Researcher: The target is 6-carboxy-5,6,7,8-tetrahydropterin synthase from Pedobacter: MQIYITRSVRFNAAKRIYREDWTPDQNLKVFGQAANANYHGHNFNLWVTFSKKPTPANEDLPFPKALDNVLENEIIAKIDHKNLSLNVDFIKGKLATTDQLCIAIFNLLRPIVNAHENFGLYSVKLQEAEGYLVTYLGV

The starting minibinder is: GNYPFSSVDPDKLEVYKEAAKDMSDEELLSFAFAVAEQVHYERNGKGFFEFPSAEEILEDFKEFLNQ

Predicted starting complex, target first:
């Protein structure tokens, strides 16, 4: 039986959809209000689901202590109250879409989680405020 | 299967084609996500999609740009 463990955090970040190699007028023509120079903030909900390797009958493997604070140490510390377009290295050089951030978070966490023999990273789910939810399964 | 790009305002196609000129595949993938996000917001936040593969999204976007 495959067991899944979900941990969640909330964070706030500013973003815009803007290419630095384009003029302001080009960005506005293509992306409209998403390219506004004033940036706009979102409250994100993040769910990270870990897979737990099946154990022999009647054994319950504890969640690794090293992963207890992985979302706080890797996500909150790097993203919360930051500007995704300016201040977040692991998505720098990419358009700051929720899809791209979801993929980037998965790829940041995968090697950390996979270092633990009996655990894997199953999915990352990221929601912008008000009706935009992205799920990435790593493939 | 052309969602979300089938929902793009037709008036924007020529704008997007010119903007995508000379983009690498990596840049096109990023641009595809930005266009998809705009479509979701234009539909009052009701649309989303799961990403079974980046190759599929990139293919769909290239097809959209070549119409």
């Amino acid at each position: 039986m495959q067991i899944y463990i979900t941990r969640s955090v909330r964070f706030n970040a500013a973003k815009r959809i803007y290419r630095e190699d384009w003029t302001p007028d080009q960005n506005l023509k293509v992306f409209g209000q998403a390219a506004n120079a004033n940036y706009h903030g979102h409250n994100f909900n993040l769910w990270v689901t870990f897979s737990k390797k099946p154990t022999p009958a009647n054994e319950d493997l504890p969640f690794p202590k090293a992963l207890d604070n992985v979302l706080e140490n890797e996500i909150i510390a790097k993203i919360d109250h930051k500007n995704l377009s300016l201040n977040v290295d692991f998505i720098k050089g990419k358009l700051a879409t929720t899809d791209q951030l979801c993929i980037a978070i998965f790829n940041l966490l995968r090697p950390i989680v996979n270092a633990h023999e009996n655990f894997g990273l199953y999915s990352v789910k990221l929601q912008e405020a008000e009706g935009y939810l992205v799920t990435y399964l790593g493939v | 299967g052309n969602y979300p790009f089938s929902s793009v305002d037709p008036d924007k196609l020529e704008v997007y084609k010119e903007a995508a000129k000379d983009m690498s595949d990596e840049e096109l993938l990023s641009f595809a996500f930005a266009v998809a996000e705009q479509v979701h917001y234009e539909r009052n936040g009701k649309g989303f999609f799961e990403f079974p593969s980046a190759e599929e999204i990139l293919e769909d976007f290239k097809e959209f740009l070549n119409q």

Modeller: All structures and binding changes here come from computed predictions, not measurements.

Researcher: What does the first step, p.Val15Gln with p.Glu27Asn, do to the binder?

Modeller: Predicted affinity falls sharply. Val15 rests against target Lys29 and Val30, and Glu27 forms a salt bridge with target Arg19. The variant has no reliable pose, and losing either the nonpolar contact or the charge could be responsible.

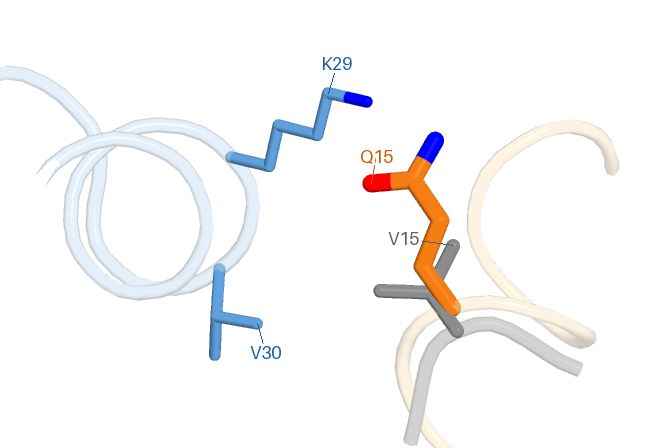
The p.Val15Gln swap, with the old side chain gray, the new one orange, and target Lys29 and Val30 blue. Dashes in these pictures mark polar contacts in a single prediction; a bond that most other predictions lack is treated as absent in the text.

Researcher: What about p.Ala34Leu, in the second helix?

Modeller: It is predicted to bind worse. Ala34 lies against target Phe31. Branched leucine may fit poorly there, but no dependable pose shows how.

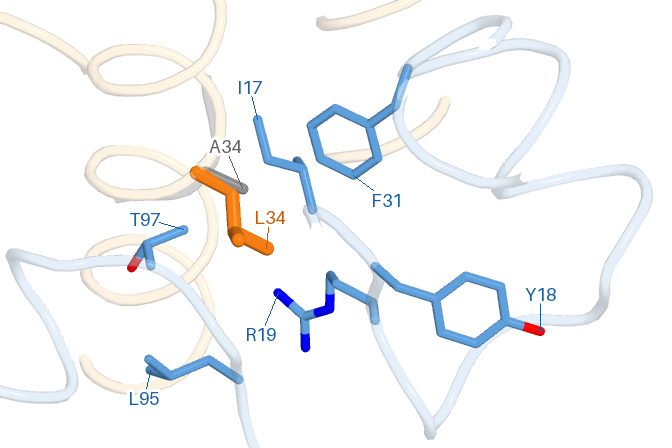
The p.Ala34Leu swap near target Ile17, Phe31 and Leu95.

Researcher: And p.Ser30Asp with p.Phe49Tyr?

Modeller: Predicted affinity rises greatly, making this the baseline. Ser30 only grazes the target, whereas aspartate contacts its Lys94 and Leu95 and hydrogen-bonds to its Leu95 backbone and Gln100. On the binder's strand, Tyr49 meets target Tyr132, where phenylalanine has no lasting contact. Either swap could supply the gain.

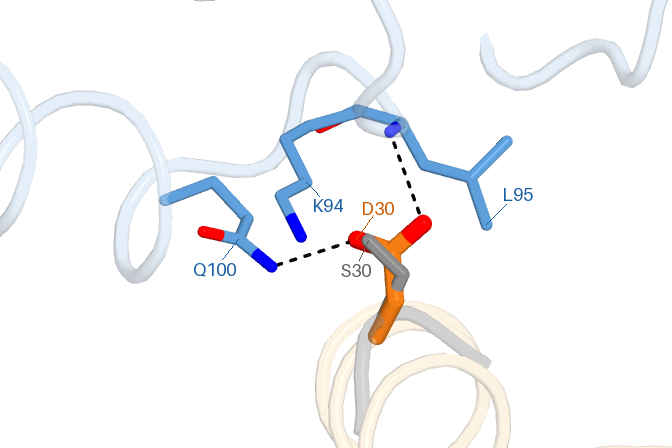
The p.Ser30Asp swap beside target Lys94, Leu95 and Gln100.

Researcher: How does p.Glu37Met fare, in the second helix?

Modeller: It is predicted to bind far more weakly. Despite nearby acidic residues, Glu37 forms a salt bridge with target Lys15 and hydrogen-bonds to target Thr98. Methionine cannot replace that polar chemistry, which may explain why no convincing pose emerges.

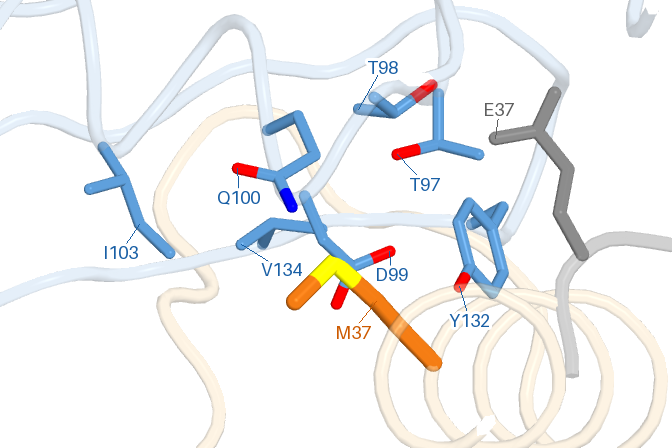
The p.Glu37Met variant laid onto the earlier pose, near target Thr97, Thr98 and Tyr132.

Researcher: What follows from p.Phe51Ile, in the loop after the strand?

Modeller: It is predicted to bind better and becomes the baseline. Phenylalanine merely brushes target Thr135. Isoleucine settles against target Asp99, Cys102, Ile103, Val134 and Tyr136, and its backbone hydrogen-bonds to that of Thr135. Its compact shape seems to suit this largely nonpolar patch.

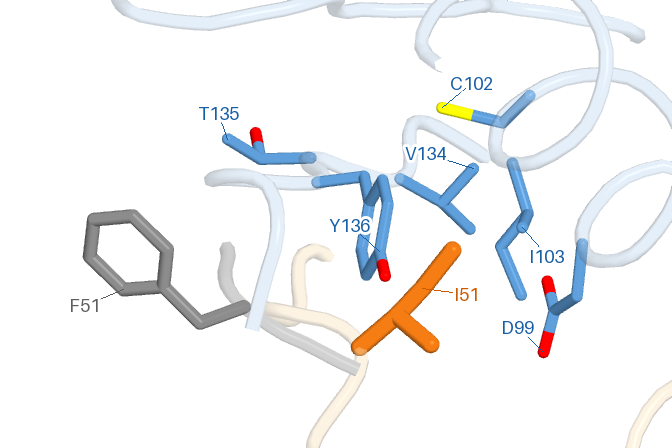
The p.Phe51Ile swap near target Ile103, Val134 and Tyr136, with the old binder laid onto the new pose.

Researcher: And p.Glu37Pro with p.Ile51Val?

Modeller: Predicted affinity is much lower. The pose shifts: Pro37 retains only target Tyr132, and Val51 leaves the nonpolar patch, touching target Thr135 and Leu137. Proline removes the salt bridge and may distort the helix, though the shorter valine could also contribute.

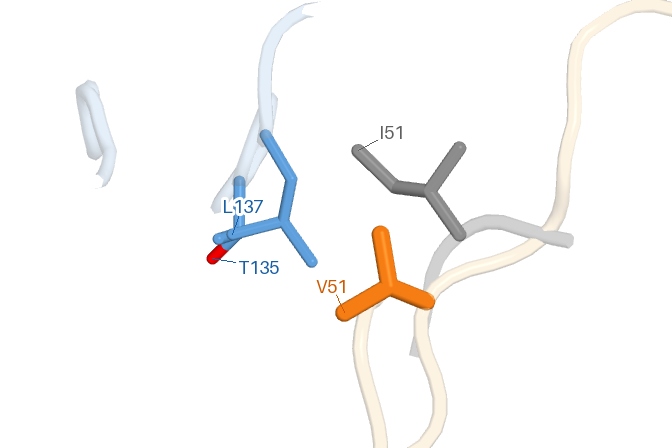
The p.Ile51Val swap near target Thr135 and Leu137, with the old binder laid onto the new pose.

Researcher: What about p.Glu27Lys with p.Asp30Val?

Modeller: The pair is predicted to bind far worse. Lys27 gives up the salt bridge to target Arg19 and finds no stable partner. Val30 still touches target Leu95 and Gln100, but without aspartate's hydrogen bonds. Both losses plausibly matter.

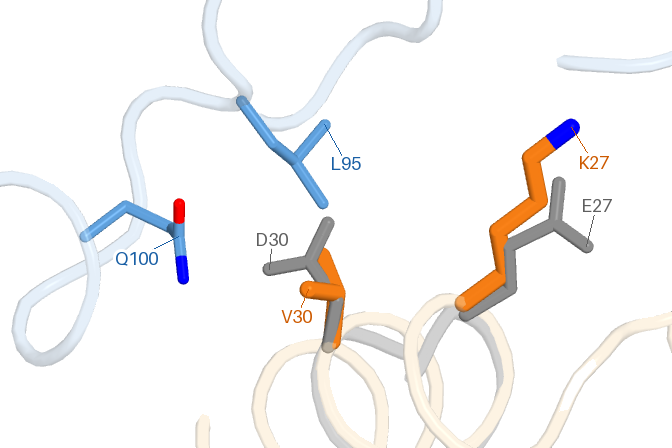
The p.Asp30Val and p.Glu27Lys swaps with target Leu95 and Gln100, the old binder laid onto the new pose.

Researcher: Suppose the step is p.Glu37Tyr with p.Glu50Lys?

Modeller: Predicted affinity falls. Tyr37 hydrogen-bonds to target Lys15 and Glu128, but lacks the salt bridge and the bonds to target Thr98. Position 50 touches target Leu137 either way, so position 37 is the likelier cause.

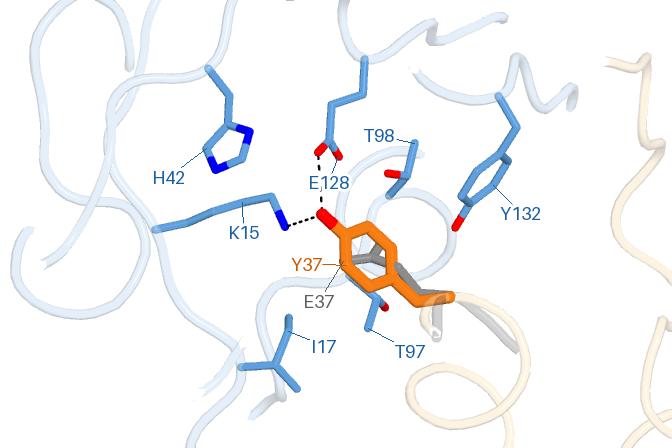
The p.Glu37Tyr swap among target Lys15, Thr98, Glu128 and Tyr132.

Researcher: How about p.Gly47Phe with p.Phe48Glu, on the strand?

Modeller: This is predicted to bind more tightly, and both swaps join the baseline. Position 47 keeps its backbone bond to target Gly131 but loses that to Leu133. Position 48 stays against target Leu133 and leaves Gly131, which binder Lys46 now touches. These contacts do not readily explain the gain.

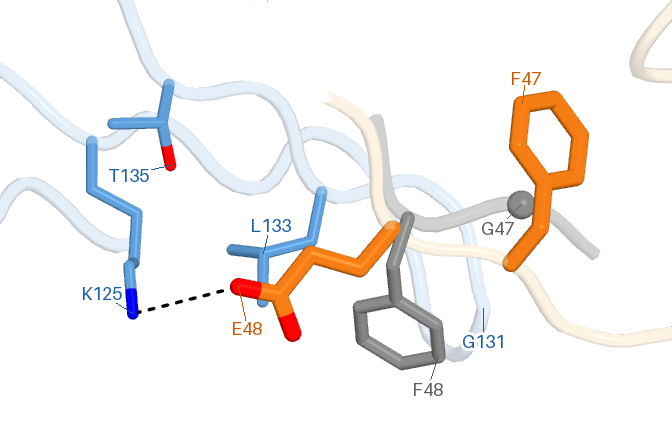
The p.Gly47Phe and p.Phe48Glu swaps near target Lys125, Gly131 and Leu133.

Researcher: And p.Val15Thr with p.Ile51Phe?

Modeller: Predicted affinity is lower. Thr15 keeps valine's partners, while Phe51 loses target Asp99 and Cys102, despite adding a backbone bond to target Leu137. That fits the earlier preference for isoleucine, though threonine's polarity may also cost something.

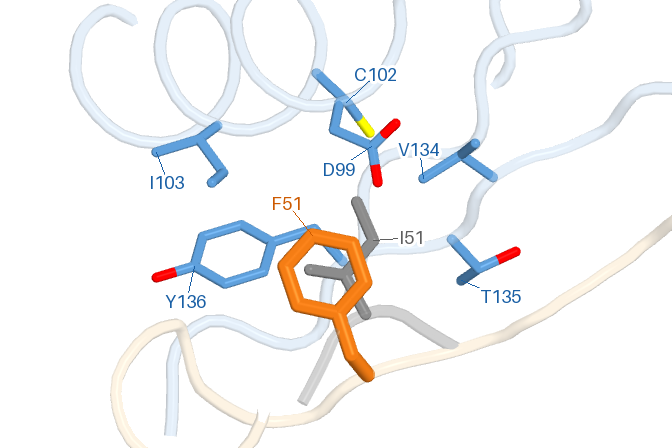
The p.Ile51Phe swap near target Cys102, Ile103 and Val134.

Researcher: What does p.Gln38Leu do, in the second helix?

Modeller: Predicted affinity is about the same. Leucine loses glutamine's hydrogen bonds to the backbone of target Val30 and Phe31, yet still leans on Phe31. Nonpolar contact may compensate. The baseline keeps Gln38.

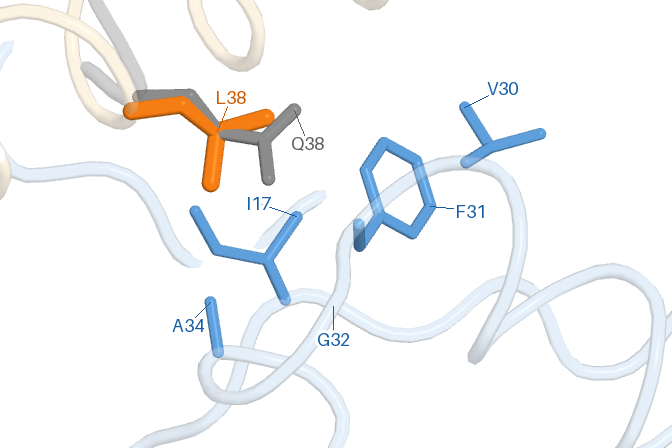
The p.Gln38Leu swap beside target Ile17, Val30 and Phe31.

Researcher: And p.Tyr49Phe?

Modeller: It is predicted to bind about equally well, so Tyr49 stays. Phenylalanine loses the hydrogen bond to target Asp99 and contact with target Tyr132 and Val134, but preserves backbone pairing with target Leu133 and Thr135. This hints that Asp30 drives the earlier joint gain, although the baseline now differs.

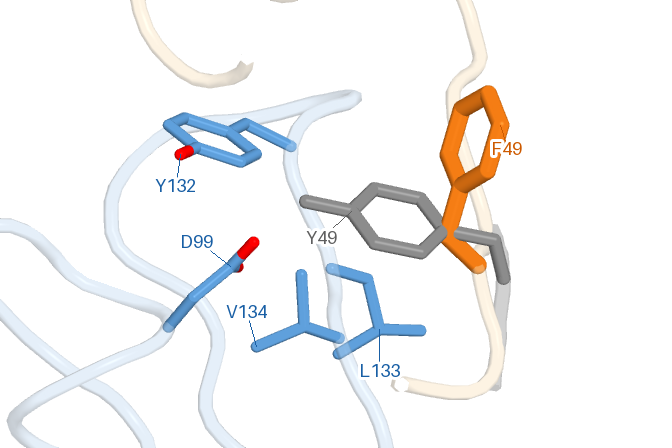
The p.Tyr49Phe swap near target Asp99, Tyr132, Leu133 and Val134.

Researcher: What if p.Gln38Leu comes with p.Gly45Ile?

Modeller: Predicted affinity hardly moves, and neither is kept. Leu38 again holds target Phe31 without the hydrogen bonds. In the loop, Gly45 only skims target Gly131 and isoleucine finds no regular partner, so little seems at stake there.

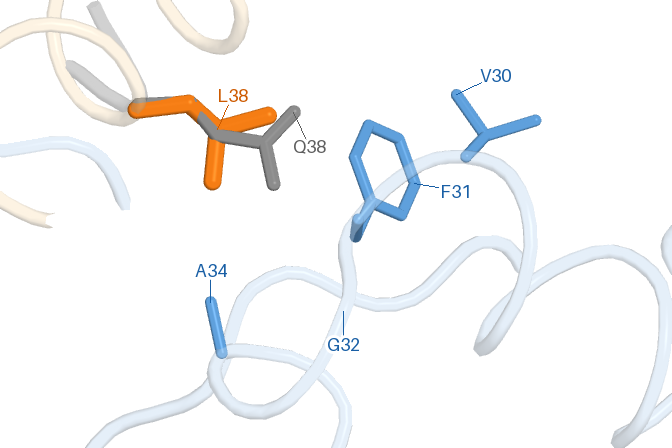
The p.Gln38Leu swap beside target Val30, Phe31 and Gly32.

Researcher: And p.Ala34Met with p.Gln38Leu?

Modeller: Predicted affinity stays roughly level, leaving the baseline as it is. Met34 reaches beyond target Phe31 to Ile17, Arg19 and Leu95, and Leu38 touches target Ile17 and Phe31. However, binder Asp30 loses its hold on target Leu95, possibly cancelling any benefit. Size alone therefore seems not to explain the result with leucine at 34.

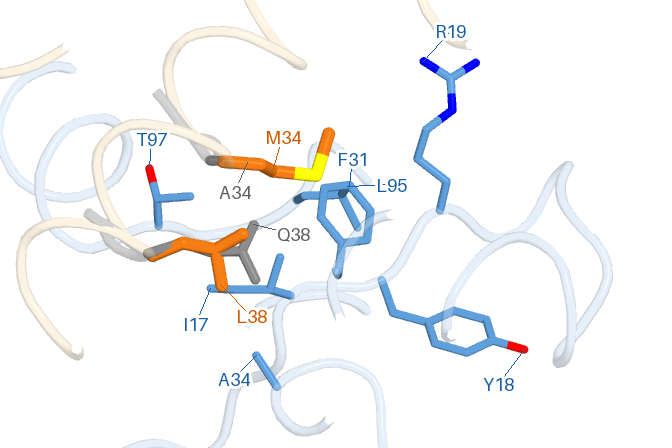
The p.Ala34Met and p.Gln38Leu swaps near target Ile17, Arg19, Phe31 and Leu95.

Researcher: What happens with p.Asp30Glu and p.Glu37Lys?

Modeller: Predicted affinity falls steeply. Glu30 keeps the bond to target Leu95 but loses that to Gln100. Lys37 pairs with target Glu128, yet loses target Thr98 and puts a positive charge beside target Lys15. The new salt bridge apparently cannot offset these changes.

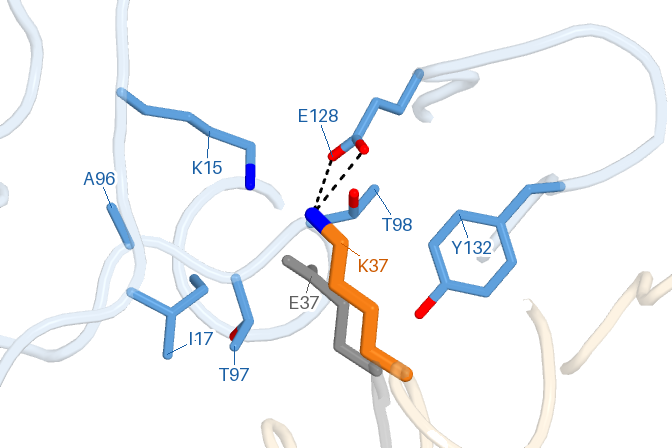
The p.Glu37Lys swap among target Lys15, Thr98 and Glu128.

Researcher: How about p.Glu48Phe with p.Ile51Phe?

Modeller: It is predicted to bind more weakly. Position 48 moves from target Leu133 to Gly131, and Phe51 loses target Cys102 and the backbone bond to Thr135. Binder Tyr49 also loses its backbone bond to target Leu133, suggesting that the swaps together loosen strand pairing.

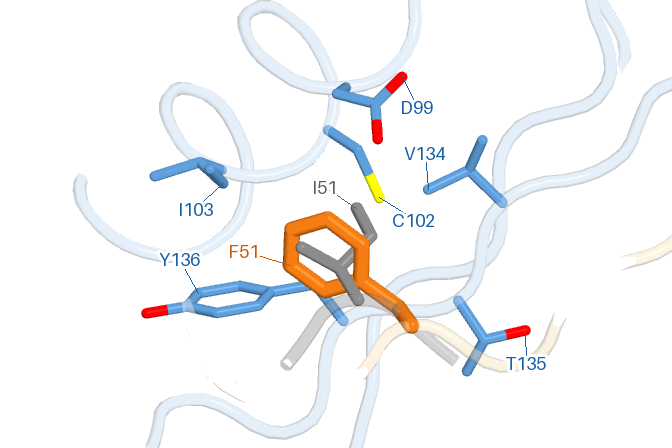
The p.Ile51Phe swap near target Cys102, Val134 and Thr135.

Researcher: And p.Gln38Met with p.Tyr49Lys?

Modeller: Predicted affinity is essentially unchanged, and neither is carried forward. Met38 keeps contact with target Phe31. Lys49 replaces the hydrogen bond to target Asp99 with a salt bridge and preserves backbone pairing, which may matter more here than the side chain.

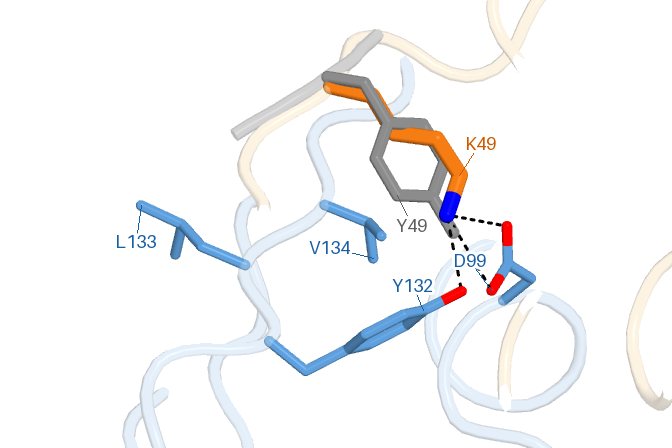
The p.Tyr49Lys swap near target Asp99, Tyr132 and Val134.

Researcher: Which design is best overall?

Modeller: The one carrying p.Ser30Asp, p.Gly47Phe, p.Phe48Glu, p.Phe49Tyr and p.Phe51Ile. It is predicted to bind far better than the start, with a confidently modelled interface.

Its sequence is: GNYPFSSVDPDKLEVYKEAAKDMSDEELLDFAFAVAEQVHYERNGKFEYEIPSAEEILEDFKEFLNQ

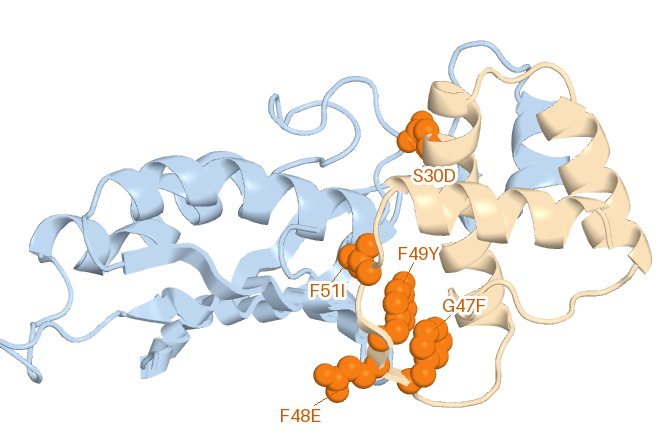
The final complex, with the target pale blue, the binder pale orange and side chains that differ from the start as orange spheres.

Researcher: What does this target want from a binder?

Modeller: The predictions favor polar anchors on the second helix: glutamate at 37 for target Lys15 and Thr98, and probably aspartate at 30 for target Leu95 and Gln100. They also favor isoleucine at 51 against the target's patch around Cys102, Ile103 and Val134, after a strand paired with the target backbone from Gly131 to Thr135. Phe47 and Glu48 are favored as a pair. Binder Val15 and Glu27 look worth keeping, though neither is changed alone.

Positions 38 and 49 are more forgiving: glutamine, leucine or methionine serves at 38, and tyrosine, phenylalanine or lysine at 49. The predictions argue against replacing Glu37, stripping the hydrogen bonds from position 30, or placing leucine at 34 or phenylalanine at 51.